# Tuning a nanobody against a Campylobacterota nucleotidyl transferase domain

The starting design is a 118-residue nanobody that rests all three of its binding loops, the CDRs, against a helical face of its target, a polymerase nucleotidyl transferase domain-containing protein from Campylobacterota.

Target sequence: MPDKNQILSTLRAYKEEYGNRYGIEEIGIFGSYARGDAKEDSDVDIFLKLRHSNLFLLSRIRIELEELLGIHTDLVQLRERMNQSLKKHIEQEAISA

Starting nanobody: QVQLQESGGGLVQPGGSLRLSCAASGSNFIILRMGWYRQVPGKERELVATIDIGDSTNFADSARGRFTISRGNAKNTVYLQMNNLKPEDTAVYYCWSAFSGGGLRETWGQGTQVTVSS

This is the structural model for those sequences.
């Protein structure tokens, strides 16, 4: 099970290497890994902000991050127009890489 | 940290082929990109080819169409297949990697000599 700091370090490096190409403005974690209560079977919950919304790009980023981290990841794009309860939840526990 | 070990260089006649290999080893690292650069004495290192974690490739104009780059199953190994070699391909070839090891890092191999001559 990767620790929180390894996850954040990897997300930071990913953004530095691929961020311009993909238009990534921000990336980080929320959920159990951000809170520090992740269990062995927990997914890594990742949020990101993109300059341009694109479902295929989101799928590609999720697959690449799963490969890099070696653990199932859930990827959520933070957008102005989204479920506001979810947005608030993410923002309350978000840790940016 | 990450160490890169190249192999596969040597002497070849014009029109011939060589396959370069590079393996990454070490601890606490994640490979983000691997590739090959080359250097002719007295000149700066120049890109030959890179391959991303998603297997997208990029080639210098001089290599496009003649060289191919691929990754091994473990993703810590990269290969450069060089075909139709020309005397101007003579250089020291360096494996290069961008990796995560407490942030974005990069490292280089020691280099392997490729010589193309009659």
């Amino acid at each position: 099970m990767p620790d929180k700091n390894q996850i954040l370090s990897t997300l930071r490096a990913y953004k530095e290497e691929y961020g311009n190409r993909y238009g990534i403005e921000e990336i980080g974690i929320f959920g159990s890994y951000a809170r520090g209560d992740a269990k062995e079977d927990s997914d890594v919950d990742i949020f990101l902000k993109l300059r341009h919304s694109n479902l295929f790009l989101l799928s590609r980023i999720r697959i690449e991050l799963e490969e890099l981290l070696g653990i199932h990841t859930d990827l959520v794009q933070l957008r102005e127009r989204m479920n506001q309860s979810l947005k608030k939840h993410i923002e309350q526990e978000a840790i940016s890489a | 940290q990450v160490q890169l070990q190249e192999s596969g260089g040597g002497l070849v006649q014009p029109g011939g082929s060589l396959r370069l290999s590079c393996a990454a080893s070490g601890s606490n690292f994640i490979i983000l990109r691997m590739g090959w650069y080359r250097q002719v004495p007295g000149k700066e290192r120049e890109l030959v080819a890179t391959i991303d974690i998603g297997d997208s490739t990029n080639f210098a104009d001089s290599a496009r169409g003649r060289f191919t780059i691929s990754r091994g199953n473990a993703k810590n190994t990269v290969y450069l297949q060089m075909n139709n070699l020309k005397p101007e391909d003579t250089a020291v070839y360096y494996c290069w990697s961008a990796f995560s090891g407490g942030g974005l890092r990069e490292t280089w191999g020691q280099g392997t000599q490729v010589t193309v001559s009659s």

In CDR1, Ile30 and Leu32 lean on the target's Leu68, while Arg33 forms a salt bridge with its Glu17. In CDR2, Asp52 pairs with the target's Arg21, and Ile53 sits against its Tyr14, Tyr18, Glu64 and Leu68. CDR3 runs along the target helix carrying Ser9, Ala13 and Glu16.

The structures here are predicted, and each verdict on binding is computed from them rather than measured. Every design mutates the nanobody, starting from and compared with the best design so far. Numbering is sequential along each chain, with no antibody scheme applied.

## Ile30→Thr and Ser56→Asp

Ile30 touches the target's Thr10 and Leu68, and Ser56 hydrogen-bonds to its Arg60. The predicted binding outlook for this pair is strongly negative, with no reliable pose. Threonine puts a hydroxyl into a greasy contact, which may be costly, though the new charge at 56 could also matter.

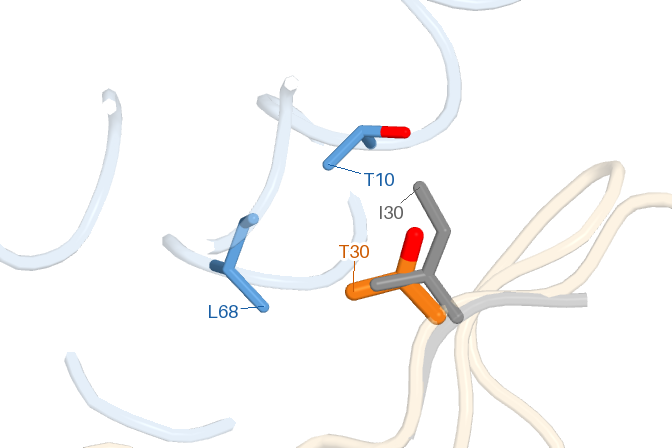
Ile30→Thr overlaid on the earlier pose near target Thr10 and Leu68, with the old side chain gray, the new one orange and target residues blue. Only one of the repeated predictions is pictured each time, with dashes for its possible hydrogen bonds; the discussion ignores those that don't recur across predictions.

## Leu32→Tyr and Asp52→Ser

Leu32 nestles against the target's Ala13 and Leu68, and Asp52 meets its Tyr18 and Arg21. With these mutations, predicted binding appears greatly diminished, and the nanobody finds no dependable placement. Tyrosine may be too bulky, and serine cannot make the salt bridge.

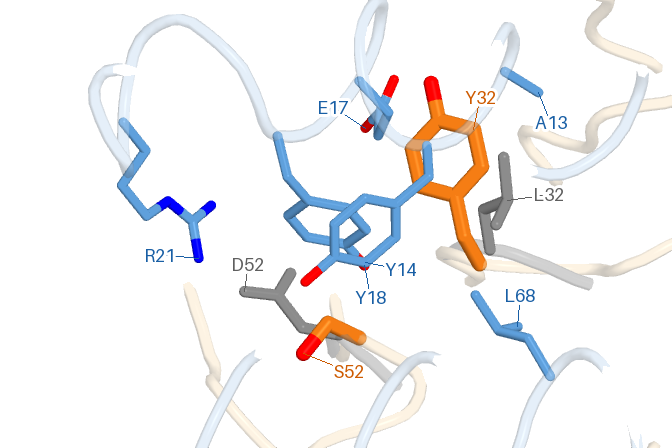
Leu32→Tyr and Asp52→Ser on the earlier pose, near target Ala13, Tyr18, Arg21 and Leu68.

## Asp52→Leu, Ile53→Ala and Gly54→Ser

Asp52 and Ile53 both touch the target's Tyr18, while Gly54 grazes its Glu64. The computed effect on binding is severely detrimental, leaving the pose uncertain. Losing a charge and most of a hydrophobic side chain together probably strips CDR2 of its grip.

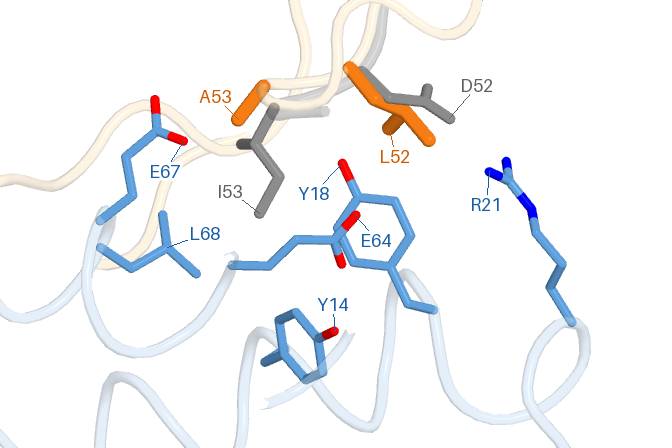
Asp52→Leu and Ile53→Ala on the earlier pose, near target Tyr18, Arg21, Glu64 and Leu68.

## Ile31→Leu, Asp52→Asn and Gly54→Leu

Ile31 and Gly54 only brush the target, at Leu68 and Glu64 respectively, while Asp52 pairs with its Arg21. The modelled outlook is much poorer, and no convincing complex emerges. Asparagine keeps aspartate's size but loses its charge, and leucine may strain the loop where glycine was.

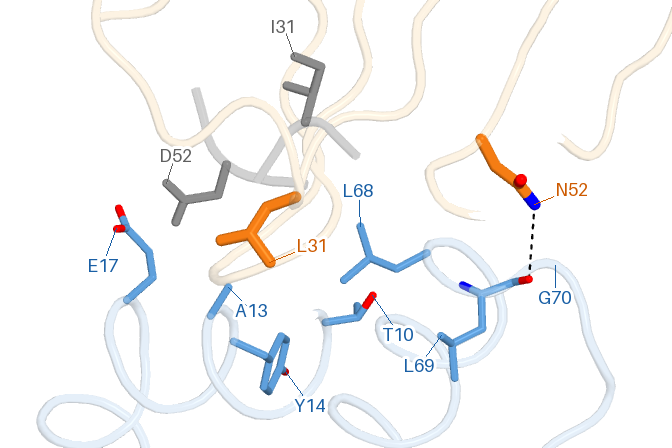
Ile31→Leu and Asp52→Asn, with target residues including Tyr14, Glu17 and Leu68.

## Asp52→Glu and Ala98→Pro

Asp52 bridges to the target's Arg21, and Ala98 in CDR3 just reaches its Glu17. With this pair, predicted binding appears diminished, with no trustworthy pose. Glutamate keeps the charge, so its extra length may be the trouble, or proline may distort the base of CDR3.

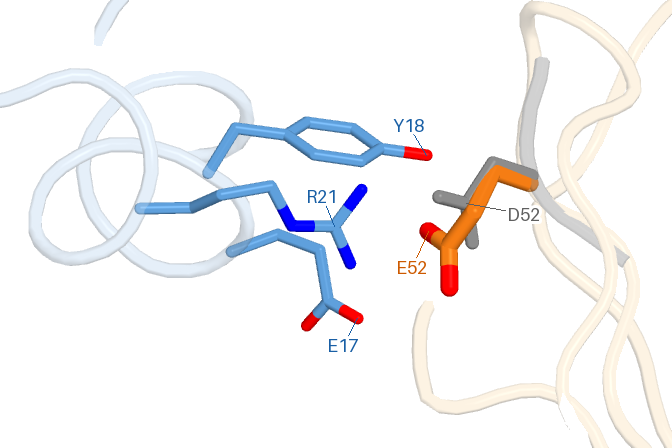
Asp52→Glu on the earlier pose, near target Glu17, Tyr18 and Arg21.

## Leu32→Tyr and Ile53→Tyr

Both original residues touch the target's Leu68 and hydrogen-bond through their backbones to its Tyr18. The expected effect on binding is strongly detrimental, and the model settles on no clear arrangement. Two aromatic rings may crowd this shared patch and hold the backbones away from the target.

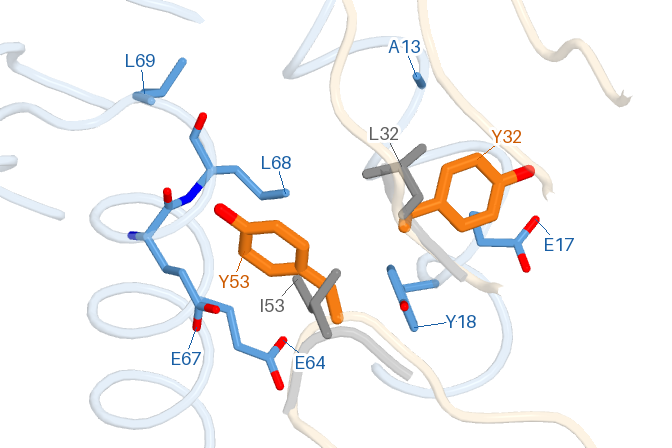
Leu32→Tyr and Ile53→Tyr on the earlier pose, near target Ala13, Tyr18, Glu64 and Leu68.

## Asn28→Phe and Arg33→His

Asn28 skims the target's Gln6. Arg33 pairs with its Glu17 but also lies near the like-charged Arg21. The predicted outlook is about neutral.

The nanobody adopts a different pose, in which Phe28 lies against the target's Glu64, Glu67 and Leu68, and His33 makes no lasting contact. New packing may offset the lost salt bridge. Neither mutation is carried forward.

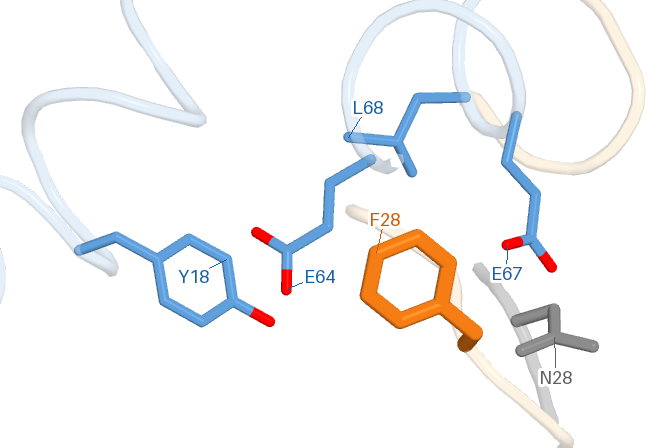
Asn28→Phe, with the old binder laid onto the new pose near target Tyr18, Glu64, Glu67 and Leu68.

## Ser100→Thr and Leu104→Phe

Ser100 lightly touches the target's Ser9, Thr10 and Ala13, while Leu104 rests on its Ala13, Glu16 and Glu17. With these mutations, modelled binding appears much weaker, and the docking becomes unreliable. Both add bulk, which may lift CDR3 off the helix.

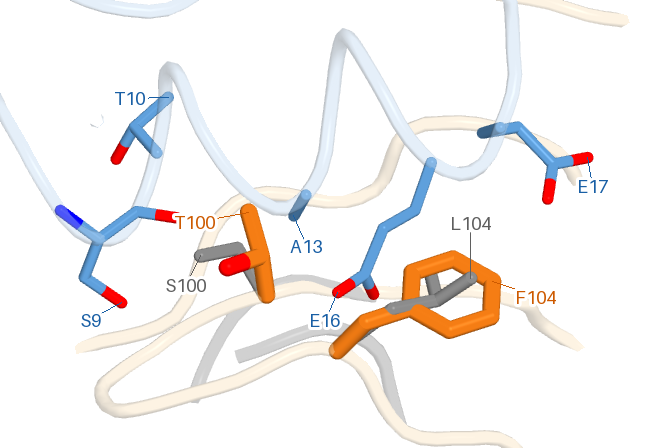
Ser100→Thr and Leu104→Phe on the earlier pose, near target Ser9, Ala13, Glu16 and Glu17.

## Arg33→Tyr and Ser56→Glu

Arg33 pairs with the target's Glu17, and Ser56 with its Arg60. The computed effect is a large loss of binding, without a credible pose. Tyrosine gives up the salt bridge, this time with no Phe28 to offer other packing, though the added acid may share the blame.

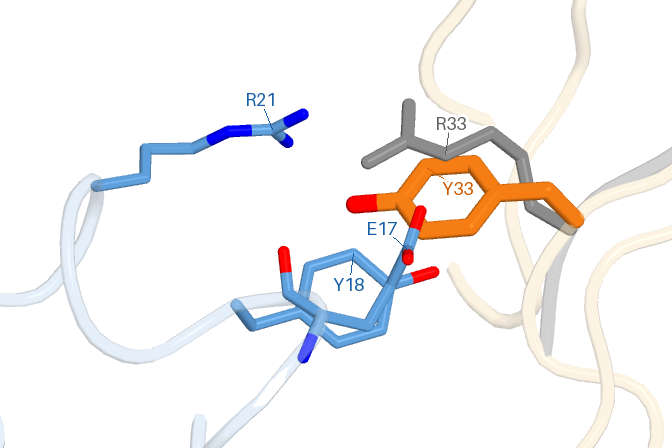
Arg33→Tyr on the earlier pose, near target Glu17, Tyr18 and Arg21.

## Ile30→Leu, Leu32→Ser and Asp52→Asn

Ile30 and Leu32 cover the target's Leu68, and Asp52 engages its Arg21. The predicted outlook is strongly negative, with no well-defined complex. Serine offers little hydrophobic surface and asparagine no charge, so two kinds of contact probably weaken at once.

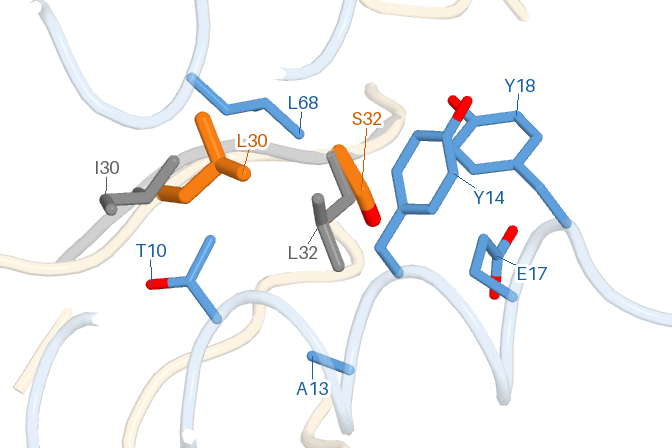
Ile30→Leu and Leu32→Ser on the earlier pose, near target Thr10, Ala13, Tyr18 and Leu68.

## Ser100→Ile and Leu104→Ser

Ser100 and Leu104 meet the same target helix, the first lightly near Ser9 and the second more fully around Ala13 and Glu17. With their polar and greasy characters exchanged, predicted binding appears reduced and the pose is in doubt. Serine likely cannot replace leucine's packing, and isoleucine may be too large at 100.

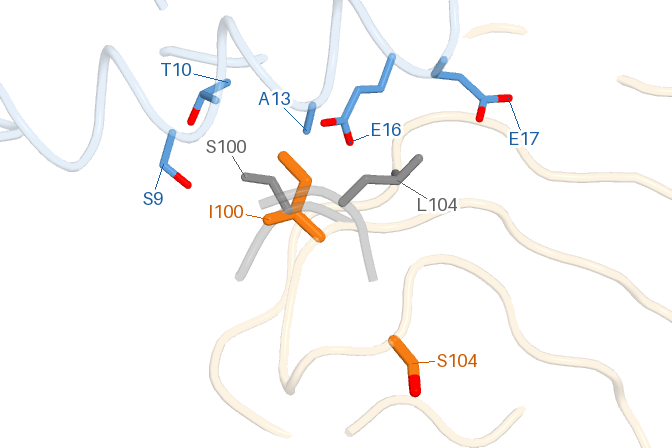
Ser100→Ile and Leu104→Ser, near target Ser9, Thr10, Ala13, Glu16 and Glu17.

## Ile30→Val and Ile53→Val

Ile30 contacts the target's Thr10 and Leu68, and Ile53 its Tyr14, Tyr18, Glu64 and Leu68. Each mutation removes one carbon. The predicted effect on binding is favorable, making this the best design so far.

Val30 keeps only the target's Leu68. Val53 trades Tyr14 for Glu67 and retains its other contacts, including the backbone hydrogen bond to Tyr18. In CDR3, Ser100 gains a hydrogen bond to the backbone of the target's Ser9. Smaller side chains that remain branched and hydrophobic may let the nanobody seat more snugly, though neither valine can be credited alone. Both are carried forward.

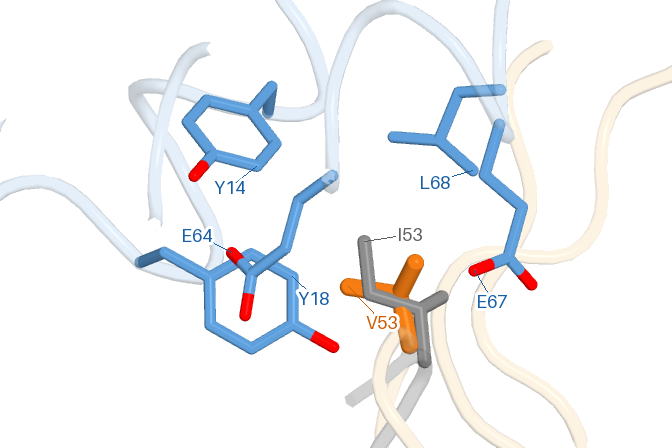
Ile53→Val among target Tyr14, Tyr18, Glu64, Glu67 and Leu68.

## Asp55→Gly, Ser56→Gly and Asn58→Ser

In the best design so far, none of these CDR2 residues holds a consistent contact with the target. The computed outlook is much worse, and the nanobody has no secure placement. The contacts do not explain this, although a change in loop shape is possible.

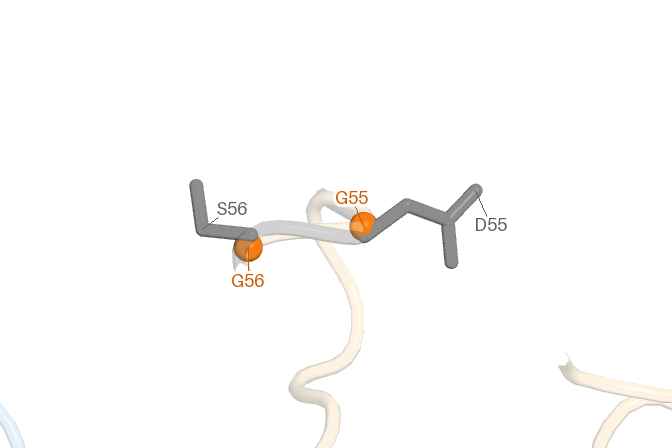
Asp55→Gly and Ser56→Gly on the earlier pose, with no target residue near enough to draw.

## Val30→Ile, Ile31→Leu and Asp52→Glu

Val30 rests on the target's Leu68, Ile31 grazes it, and Asp52 pairs with the target's Arg21. With these mutations, predicted binding appears sharply diminished, with no reliable pose. Isoleucine at 30 was compatible with the starting pose, so suspicion falls more on Leu31 or the longer acid at 52.

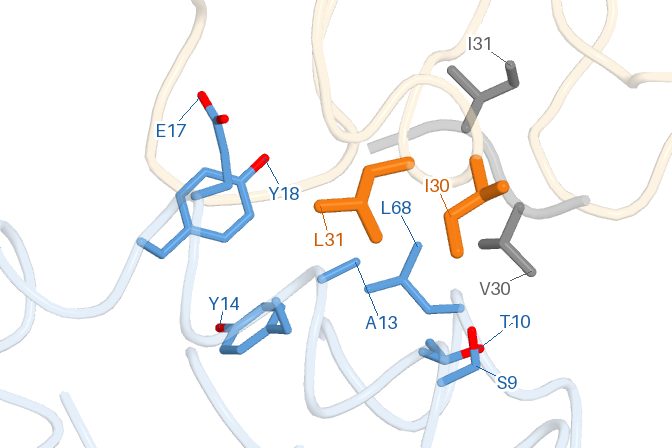
Val30→Ile and Ile31→Leu, near target Thr10, Ala13, Tyr14 and Leu68.

## Leu32→Val and Ser100→His

Leu32 touches the target's Ala13, Tyr18 and Leu68, and Ser100 now hydrogen-bonds to its Ser9. The modelled effect is strongly detrimental, leaving the complex unresolved. Valine may lack leucine's reach, while histidine's ring may not fit where a small hydroxyl did.

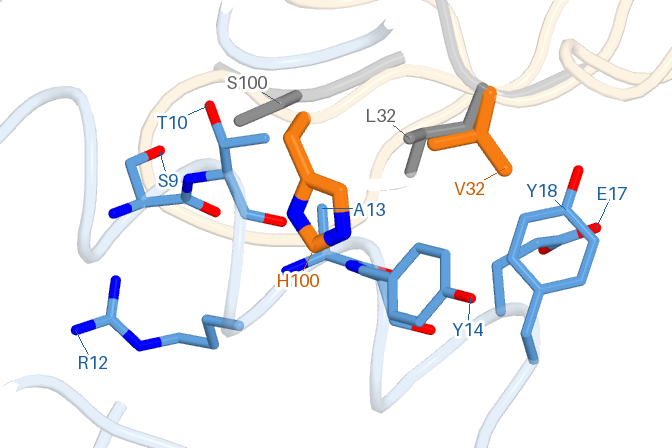
Leu32→Val and Ser100→His on the earlier pose, near target Ser9, Thr10, Ala13 and Tyr18.

## Phe29→Leu, Asp55→Gly and Ser56→Gly

Phe29 in CDR1, like Asp55 and Ser56, has no persistent contact with the target. The predicted binding outlook is positive, and all three mutations join the best design so far.

The new residues make no lasting contact either, but Ser100 adds a hydrogen bond to the backbone of the target's Thr10. The benefit is presumably indirect, through how the loops settle. The same glycines fared badly alongside Asn58→Ser, so either that mutation hurts, Phe29→Leu helps, or both.

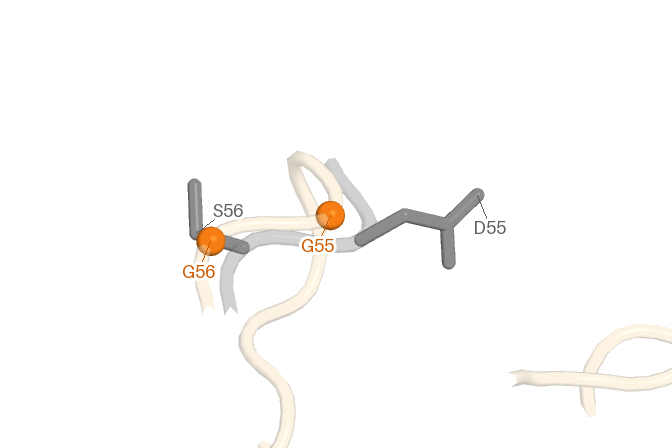
Asp55→Gly and Ser56→Gly, with no target residue within drawing range.

## Asp52→Ile, Gly101→Leu and Gly102→Arg

Asp52 pairs with the target's Arg21. Gly101 brushes its Ser9, to which Gly102 makes a backbone hydrogen bond. With these mutations, expected binding appears far weaker, with no convincing pose. The salt bridge cannot form, and large side chains may disrupt a turn suited to glycine.

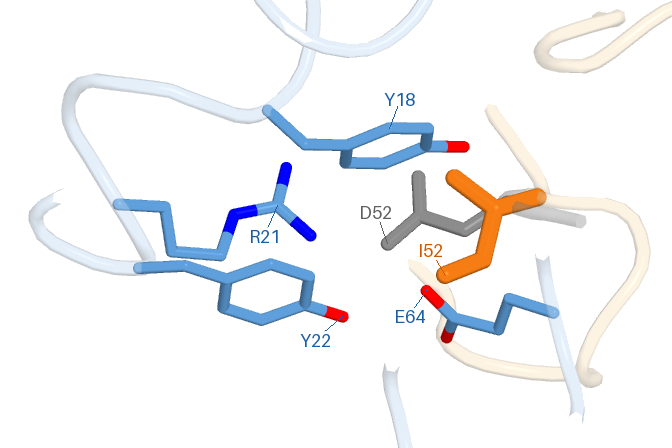
Asp52→Ile on the earlier pose, near target Tyr18, Arg21, Tyr22 and Glu64.

## Val30→Leu and Val53→Ile

Both valines touch the target's Leu68, and Val53 also meets its Tyr18, Glu64 and Glu67. The predicted effect on binding is heavily detrimental, and the placement becomes uncertain. Each mutation adds just one carbon, which suggests a tight fit. Since the starting pose accommodated Ile53, leucine's different branching at 30 may matter more.

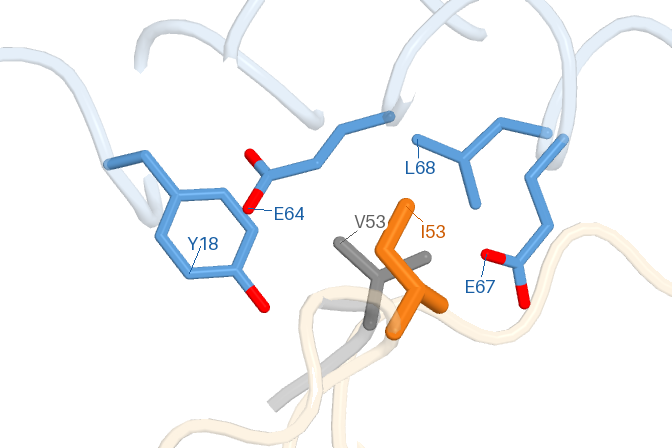
Val53→Ile on the earlier pose, near target Tyr18, Glu64, Glu67 and Leu68.

## Val30→Trp and Gly102→Lys

Val30 sits against the target's Leu68, and the backbone of Gly102 bonds to its Ser9. The computed outlook is strongly negative, with no dependable pose. Tryptophan probably overfills the space, and lysine may unsettle the CDR3 turn.

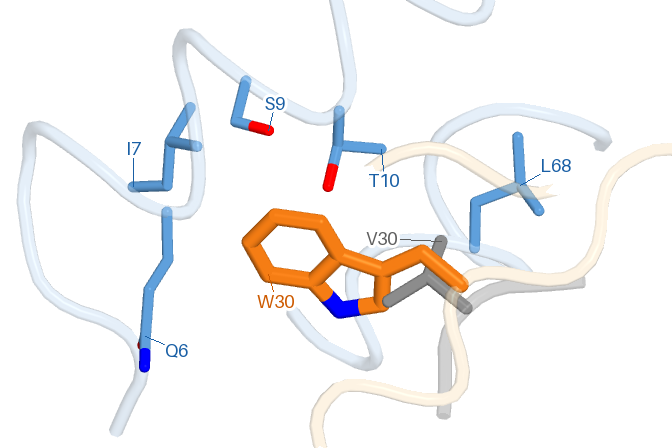
Val30→Trp on the earlier pose, near target Gln6, Thr10 and Leu68.

## What this target wants from a binder

The best design overall carries Phe29→Leu, Ile30→Val, Ile53→Val, Asp55→Gly and Ser56→Gly. Its predicted binding is far better than the starting design's, though the modelled interface is only moderately confident.

Final nanobody: QVQLQESGGGLVQPGGSLRLSCAASGSNLVILRMGWYRQVPGKERELVATIDVGGGTNFADSARGRFTISRGNAKNTVYLQMNNLKPEDTAVYYCWSAFSGGGLRETWGQGTQVTVSS

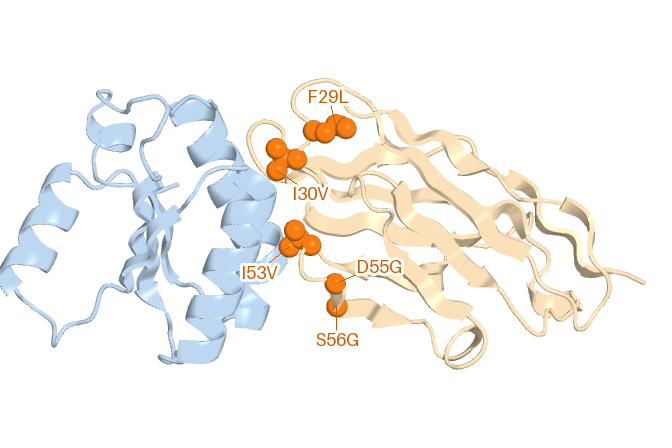
The whole final complex, with the target pale blue, the nanobody pale orange and side chains that differ from the start as orange spheres.

The predictions favor compact hydrophobic side chains around the target's Leu68 and Tyr18: valine at nanobody positions 30 and 53, and leucine at 32. Leu32 also reaches the target's Ala13, Tyr14 and Glu17, and both it and Val53 hydrogen-bond to Tyr18 through their backbones.

Salt bridges flank this patch, from the nanobody's Asp52 to the target's Arg21, from Arg33 to Glu17, and from framework Arg71 to Glu67, which the nanobody's Lys75 also touches. Every design that replaces Asp52 is predicted to bind worse, even with glutamate. Arg33 looks more negotiable, though only in a different pose.

In CDR3, the predictions favor small residues that hug the helix. Ser100 hydrogen-bonds to the target's Ser9 and Thr10, and the backbones of Gly102 and Gly103 to its Ser9. Leu104 supplies the packing, across the target's Ala13, Glu16 and Glu17.

Because mutations always come in groups, these preferences are inferences. Taken together, the predictions argue against aromatic or polar replacements at nanobody positions 30, 32 and 53, against changing Asp52, and against adding bulk from 100 to 102.